# A minibinder against archaeal RNA polymerase subunit H

The most distinctive residue of this site is a loop glutamate that several binder side chains approach at once. It belongs to the target, DNA-directed RNA polymerase subunit H from unclassified Candidatus Micrarchaeota, and the sequence used may be a single domain. Every structure and outcome described here is a computational prediction, and none comes from an experiment.

Target sequence: MNEEMGFKHFLLSEAAVVEDEKALLKKLSLESKDRLPKIPAGDPALTELEREPGSIIELKSINPASGAKETSYRLVEGE

Starting binder, 66 residues: SRPRRVRNVRLQLGDTRVLLQMAERGRISFYLIDRKGRPRRISRRRFRRILRRHGVDLEDVMAMVQ

Co-folded model of the target and the binder:
Amino acid sequence: MNEEMGFKHFLLSEAAVVEDEKALLKKLSLESKDRLPKIPAGDPALTELEREPGSIIELKSINPASGAKETSYRLVEGE
Amino acid sequence: SRPRRVRNVRLQLGDTRVLLQMAERGRISFYLIDRKGRPRRISRRRFRRILRRHGVDLEDVMAMVQ
């Protein structure tokens, strides 16, 4: 919809610090959080968030084409 | 302490990229994002002015995070 205007579109998302890292790693069948994709601490999505290097961030976004929620997990690394 | 959850509205307005971020407990912050993706905090007034230049109403954007 907004792409038809040529100059406007938006992305709605939510970022949260994962509280129970052990449960998450078990759910994802990962032995270490170092196996997760990384996100810089300076990423704009994290600006107001409590985000120390080594934290895991849950990212939820809405797929603009389908309206479906997409969830991913990232490990915070140094800038 | 710092929030553990935030909601984001990122807008591409022509060549201009802006971000509205709402922390848990309702604190709202406004950013201009440079071409390298780095956020710079800006005032609500400036954010509204940028949106208005592109025909966007700030109140509609704020409703997206509520």
């Amino acid at each position: 919809m907004n792409e038809e205007m040529g100059f406007k579109h938006f992305l709605l998302s939510e970022a949260a610090v994962v509280e129970d890292e052990k449960a998450l790693l078990k759910k994802l069948s990962l032995e270490s959080k170092d196996r997760l994709p990384k996100i810089p601490a300076g990423d704009p999505a994290l600006t107001e968030l409590e985000r120390e290097p080594g934290s895991i961030i849950e990212l939820k976004s809405i797929n603009p084409a389908s309206g479906a929620k997409e969830t991913s997990y990232r490990l915070v690394e140094g800038e | 302490s710092r929030p553990r959850r935030v909601r984001n509205v990122r807008l591409q307005l022509g060549d201009t990229r802006v971000l509205l971020q709402m922390a848990e407990r309702g604190r709202i912050s406004f950013y201009l994002i440079d071409r390298k993706g780095r956020p710079r905090r800006i005032s609500r007034r400036r954010f509204r002015r940028i949106l208005r230049r592109h025909g966007v109403d700030l109140e509609d954007v704020m409703a997206m995070v509520q």

That glutamate is Glu48. In the starting model, the binder's Gln21, Ser29, Tyr31 and Arg41 gather around it, while Leu19, Ile33 and Pro39 lie against target Pro44 in the same loop. Alongside, the binder's first strand pairs backbone to backbone with the target strand running from His9 to Val17. Each candidate makes one replacement in the best design so far and is compared with that design.

## The paired strands

The first candidate, p.Leu11Phe in the binder's first strand, is predicted to be harmless and is not kept. Both leucine and phenylalanine rest against target Phe10, so the ring finds no new partner. Binder Arg7 gains contact with target Leu12, and binder Val9 with Phe10, but Gly14 loses its backbone hydrogen bond to target Phe7. These changes may offset one another.

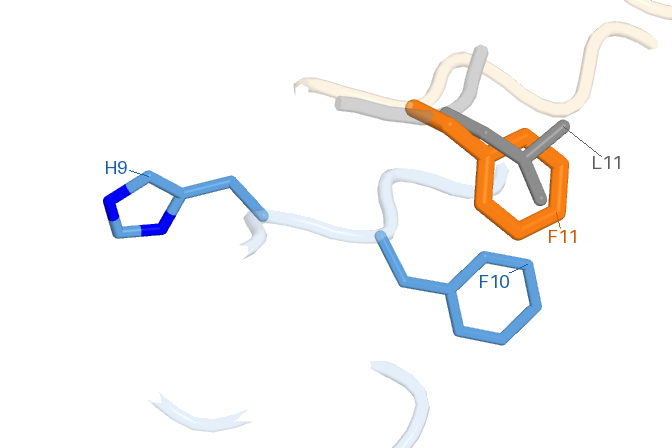
Binder p.Leu11Phe beside target His9 and Phe10, with the old side chain gray, the new one orange and target residues blue. Here and below, any dashes link polar atoms that lie close in one sampled model; the text counts only contacts that most of the models share.

In the same strand, p.Arg7Trp is predicted to be helpful and becomes part of the best design so far. Tryptophan lies against target Glu14, as arginine does, and binder Val9 and Met64 now reach target Leu12. The broad, rigid indole may cover the glutamate's aliphatic stem better and help the neighboring hydrophobic contacts settle.

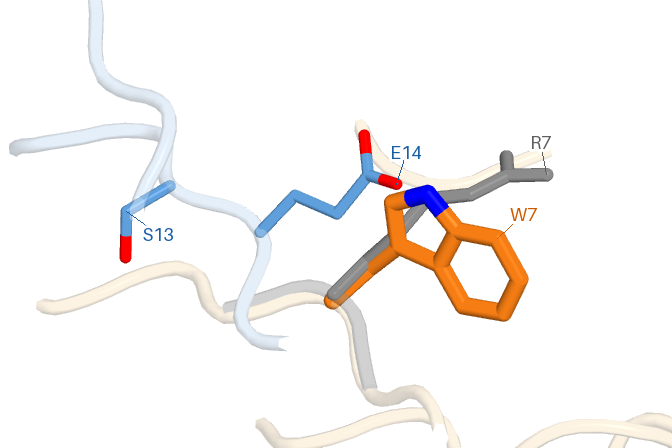
Binder p.Arg7Trp with target Ser13 and Glu14.

## The binder's first helix and the loop after it

The helix replacement p.His54Tyr is predicted to be neutral, so histidine stays. His54 has no lasting contact with the target, whereas Tyr54 forms a hydrogen bond from its backbone to target Lys8. A bond at this exposed edge probably adds little over one to water.

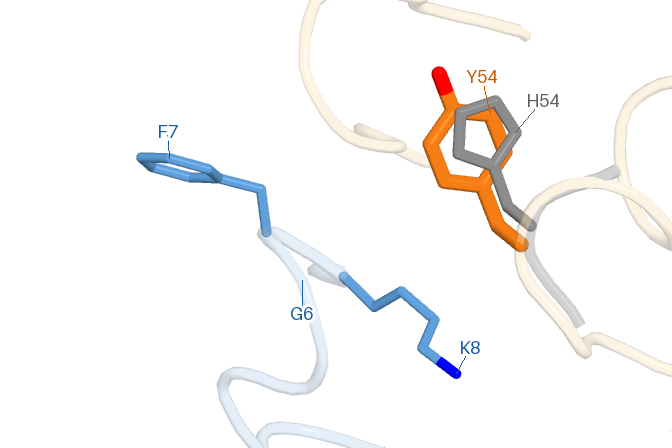
Binder p.His54Tyr with target Gly6, Phe7 and Lys8.

One position later, in a loop, p.Gly55Arg is predicted to be harmless and is set aside. Glycine only grazes target Met5, and arginine only grazes Glu4 and Lys8. The added positive charge forms no steady salt bridge with the glutamate.

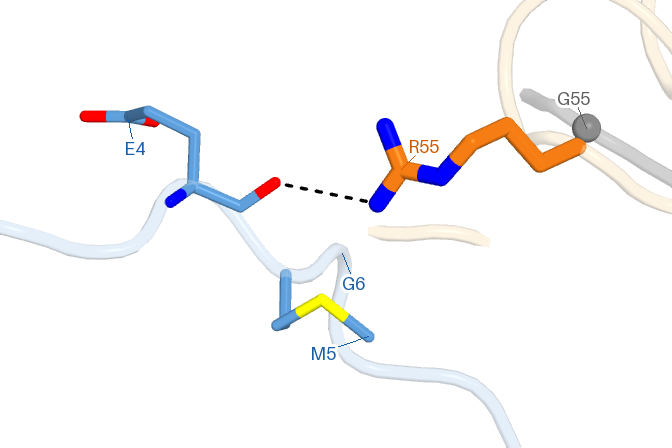
Binder p.Gly55Arg near target Glu4, Met5 and Gly6.

## Along the target loop from Pro44 to Glu50

The prediction for p.Ile33Thr, in the binder's third strand, is that it is harmful, and isoleucine is retained. Ile33 sits against target Pro44, while threonine keeps no stable contact. Proline's ring offers a nonpolar surface, which a shorter side chain carrying a hydroxyl probably covers poorly.

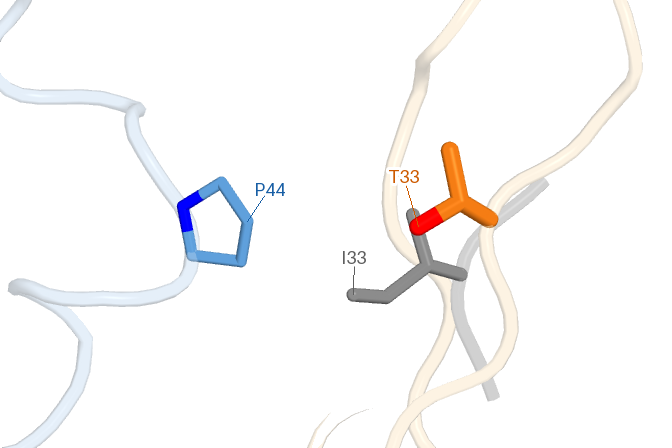
Binder p.Ile33Thr beside target Pro44.

In the binder's N-terminal loop, p.Pro3Ala is predicted to be helpful and is carried forward. Pro3 leans on target Glu48 and shares a backbone hydrogen bond with Glu50; Ala3 bonds to the backbones of both. Unlike proline, alanine has an amide hydrogen to donate, which plausibly explains the gain. It comes even though binder Arg2 loses its hydrogen bond to the backbone of target Thr47.

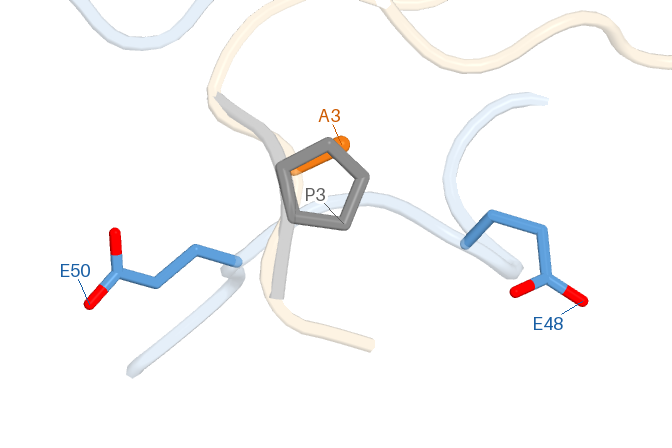
Binder p.Pro3Ala with target Glu48 and Glu50.

The second-strand replacement p.Gln21Asp is predicted to be severely harmful and is rejected. Gln21 hydrogen-bonds to the backbones of target Pro44, Ala45 and Glu48 and also rests against Glu48. With aspartate, the complex cannot be modelled reliably. The likely reason is that aspartate is shorter, cannot donate side-chain hydrogen bonds and brings negative charge to an acidic loop.

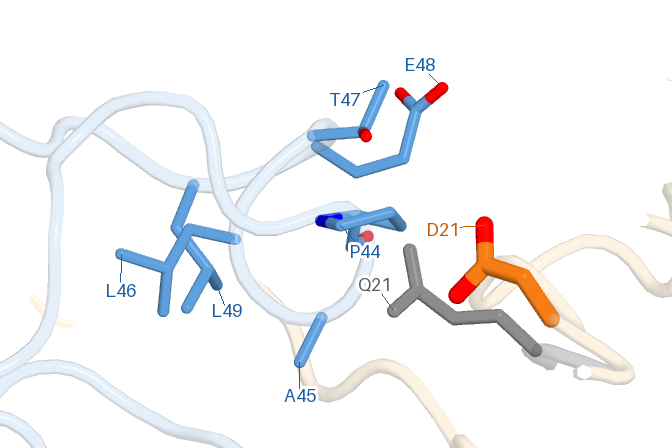
Binder p.Gln21Asp against the target loop from Pro44 to Leu49.

Back on the third strand, p.Tyr31His is predicted to be harmful, so tyrosine stays. Both rings contact target Thr47, but histidine lacks tyrosine's hydrogen bond to Glu48, presumably because it does not reach as far. Binder Asn8 also loses its packing against target Ala45, and the backbone bond between binder Gly14 and target Phe7 is absent.

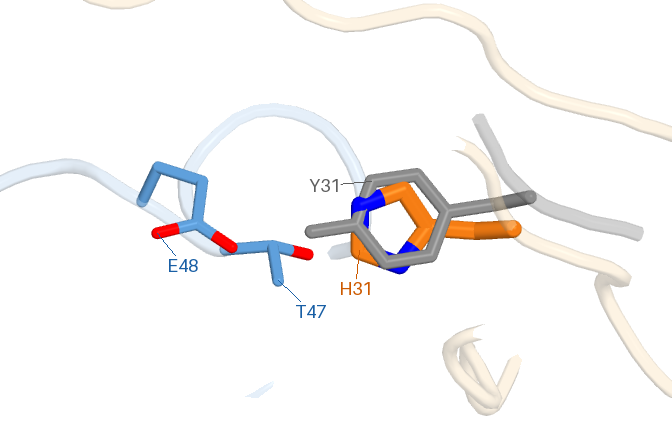
Binder p.Tyr31His with target Thr47 and Glu48.

## Where the strand pair meets the loop

The candidate with p.Arg10Met, in the first strand, is predicted to be no better or worse and is not adopted. In the best design so far, Arg10 pairs through its backbone with target Leu11 and forms a salt bridge with Asp43. Methionine keeps only the backbone bond, and binder Gln21 lets go of the Pro44 backbone. The salt bridge therefore appears dispensable.

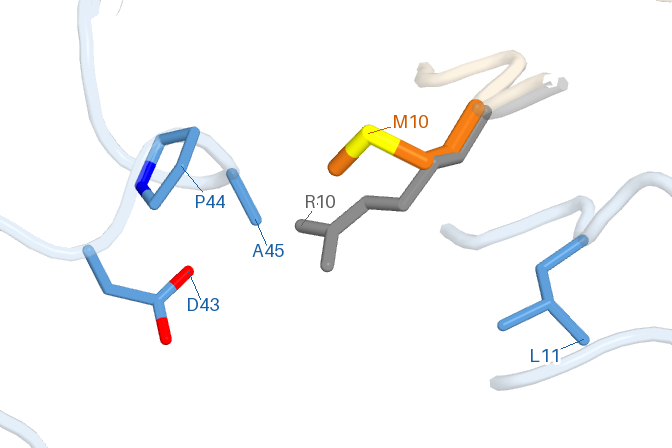
Binder p.Arg10Met with target Leu11, Asp43, Pro44 and Ala45.

For p.Arg27Lys in the third strand, the predicted effect is harmless, and arginine remains. Either residue forms a salt bridge with target Glu48. Both are long and positively charged, so the contact seems not to depend on arginine's guanidinium group.

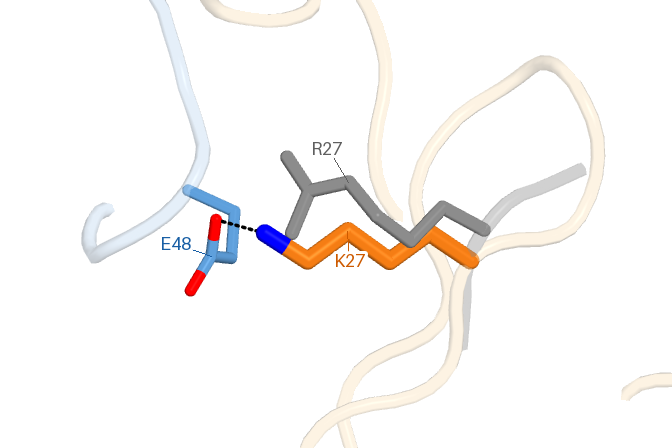
Binder p.Arg27Lys beside target Glu48.

The first-strand replacement p.Val6Ile is predicted to be harmful and is dropped. Isoleucine preserves valine's backbone bond to target Ala15 and its packing against Ala15, Glu48 and Leu49, and it also reaches Leu46. However, binder Val9 and Met64 both lose target Leu12. The extra methylene may overfill a snug space and shift the strand, so that a contact gained locally costs others further along.

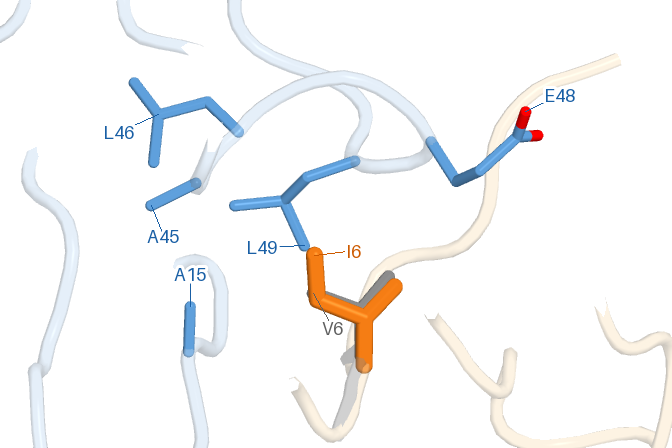
Binder p.Val6Ile among target Ala15, Ala45, Leu46, Glu48 and Leu49.

At position 10 again, p.Arg10Asp is predicted to be helpful, and this candidate becomes the best design so far. The backbone bond to target Leu11 persists, the Asp43 salt bridge disappears, and binder Pro39 comes away from target Pro44. These contacts do not explain the improvement. Since methionine removes the positive charge without benefit, one possibility is that a negative charge suits the arginine-rich binder itself.

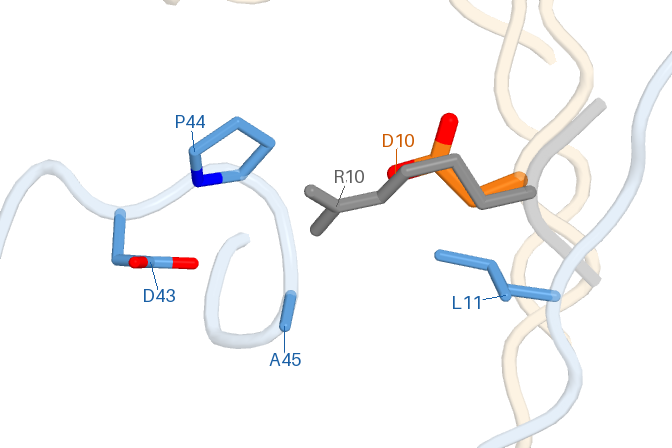
Binder p.Arg10Asp with target Leu11, Asp43, Pro44 and Ala45.

## Around Pro44 and the end of the strand pair

The third-strand replacement p.Ile33Val is predicted to be harmless and is not carried forward. Valine maintains the contact with target Pro44. Binder Pro39 returns to that proline, while Tyr31 stops packing against Glu48. Valine and threonine are similar in size and shape, so their different outcomes suggest that nonpolar character matters more here than length.

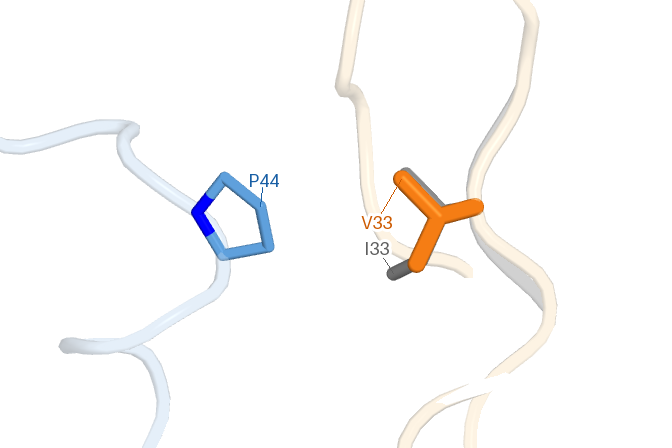
Binder p.Ile33Val beside target Pro44.

In the loop after the first strand, p.Gly14Lys is predicted to make no real difference, and glycine stays. By this stage Gly14 has no persistent target contact, and lysine establishes none. Its side chain probably remains in solvent.

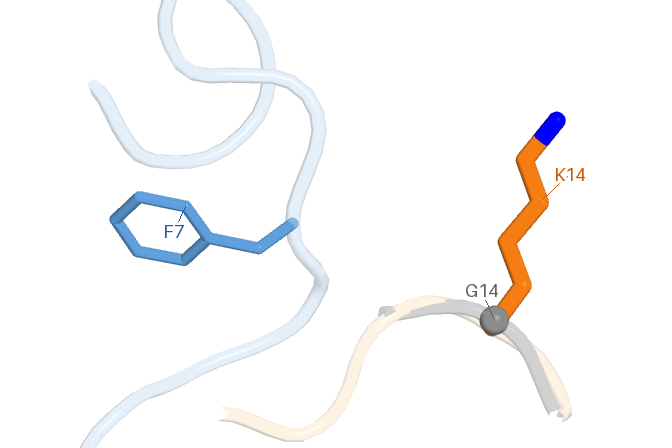
Binder p.Gly14Lys near target Phe7.

Midway along the first strand, p.Asn8His is predicted to be very harmful and is discarded. Asn8 bonds to target Ser13 through both backbone and side chain, hydrogen-bonds to the Ala45 backbone and lies against that residue. It thus ties the target's strand and loop together. The histidine candidate yields no trustworthy binding arrangement, probably because the bulkier ring cannot reproduce the small amide's geometry.

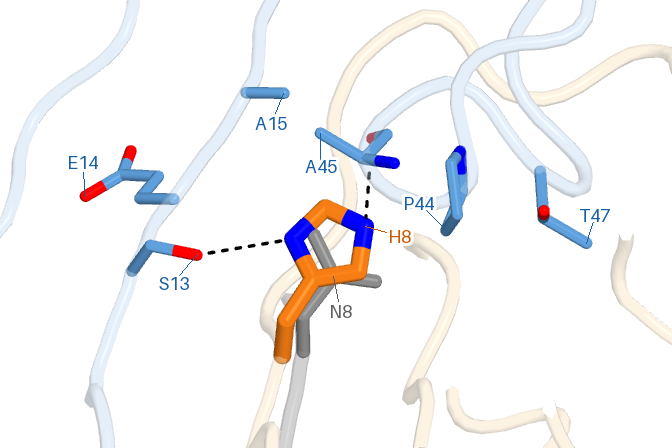
Binder p.Asn8His between target Ser13 to Ala15 and Pro44, Ala45 and Thr47.

On the second strand, p.Arg17Leu is predicted to be strongly harmful, so arginine is kept. Arg17 merely brushes target Pro44, leucine has no steady contact, and binder Pro39 regains its contact with Pro44. Such small changes do not account for so large a loss. Arginine might support the binder's own structure, but that is conjecture.

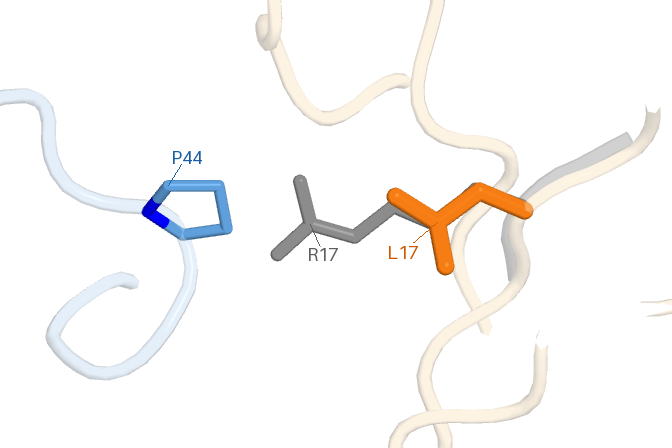
Binder p.Arg17Leu near target Pro44.

## The Glu48 cluster and the adjoining strand

In the third strand, p.Tyr31Asp is predicted to be harmful and is not kept. Tyrosine lies across target Thr47 and Glu48 and hydrogen-bonds to the latter, whereas aspartate scarcely reaches Thr47. Binder Ser29 also loses its hydrogen bond to Glu48, although Arg2 gains contact there. Loss of the ring probably uncovers the loop, and the carboxylate may repel the glutamate.

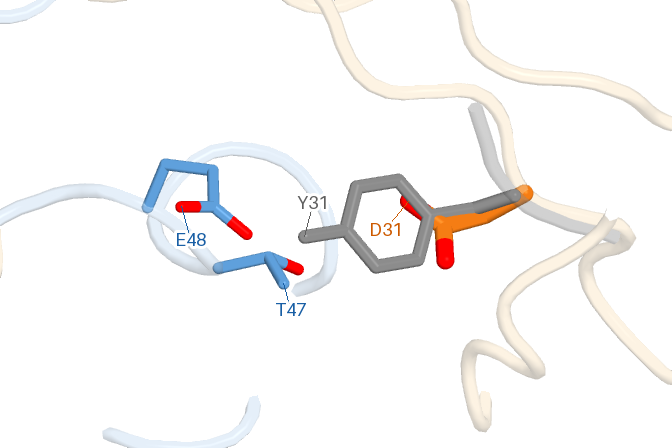
Binder p.Tyr31Asp with target Thr47 and Glu48.

Measured against the aspartate now in the first strand, p.Asp10Gln is predicted to be harmful, and Asp10 stays. The backbone bond to target Leu11 is unchanged, but binder Gln21 loses its bond to the Pro44 backbone and Ser29 loses its hold on Glu48. Position 10 may therefore influence how the binder's sheet meets the loop, although its own contacts do not show how.

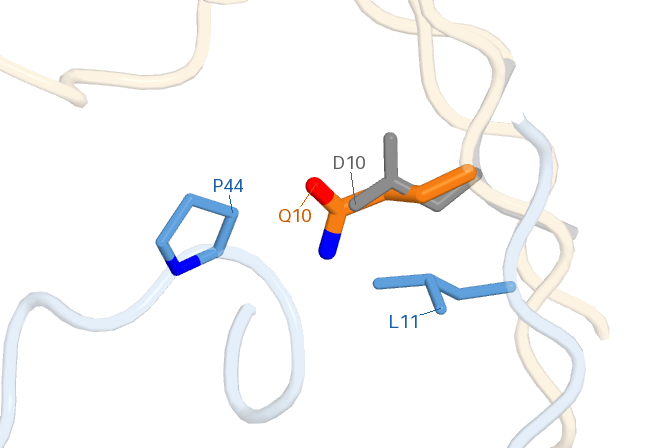
Binder p.Asp10Gln with target Leu11 and Pro44.

The third-strand replacement p.Tyr31Thr is predicted to be highly harmful and is rejected. Threonine keeps none of tyrosine's contacts with target Thr47 and Glu48. Binder Asn8 also detaches from Ala45, Gln21 loses its bond to the Glu48 backbone, and Arg2 comes close to the like-charged target Arg51. Histidine, aspartate and threonine all lack tyrosine's reach, which suggests that its length and hydroxyl help hold the surrounding network in place.

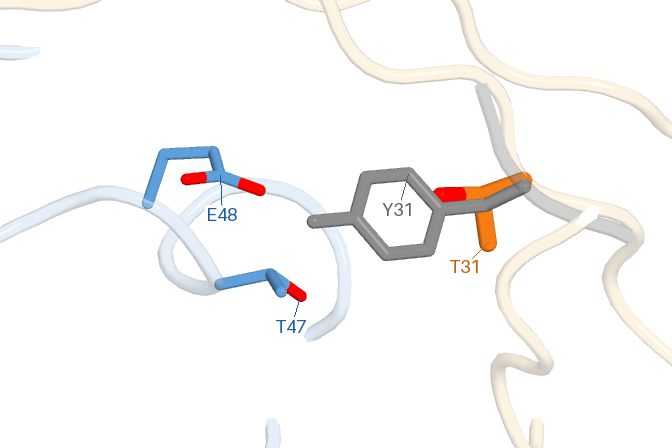
Binder p.Tyr31Thr with target Thr47 and Glu48.

## The resulting design

The best design overall combines p.Pro3Ala, p.Arg7Trp and p.Arg10Asp. It is predicted to be far better than the starting binder, and its interface is modelled with confidence.

Final sequence: SRARRVWNVDLQLGDTRVLLQMAERGRISFYLIDRKGRPRRISRRRFRRILRRHGVDLEDVMAMVQ

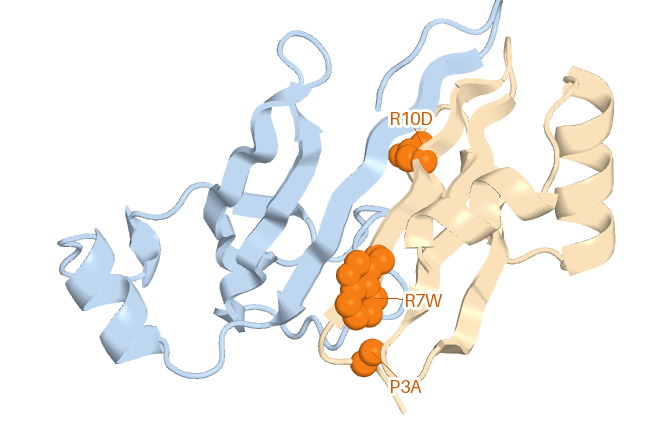
The whole final complex, with the target pale blue, the binder pale orange and the side chains that differ from the start shown as orange spheres.

## What this target wants from a binder

The predictions favor a binder that pairs with the target's exposed strand and grips the neighboring loop from Pro44 to Glu50. Along the pairing, they favor alanine over proline at binder position 3, freeing a backbone donor, and valine at 6, where isoleucine appears too large. Tryptophan suits position 7 over target Glu14, accompanied by nonpolar contacts from binder Val9 and Met64 to target Leu12. Aspartate is preferred at 10, for reasons the contacts leave open.

At the loop, the predictions favor the amides of binder Asn8 and Gln21, which bond to the target's backbone, and Tyr31, which covers Thr47 and bonds to Glu48. Binder Ser29, Arg41 and a positive residue at 27 complete the surroundings of Glu48. Position 33 needs a nonpolar side chain against Pro44, with isoleucine or valine serving about equally.

The changes to avoid are a bulkier ring at 8, an acid at 21, shorter side chains at 31, a polar one at 33 and leucine in place of Arg17, despite that arginine's slight contact. The replacements tried at 11, 14, 54 and 55 offer no predicted gain.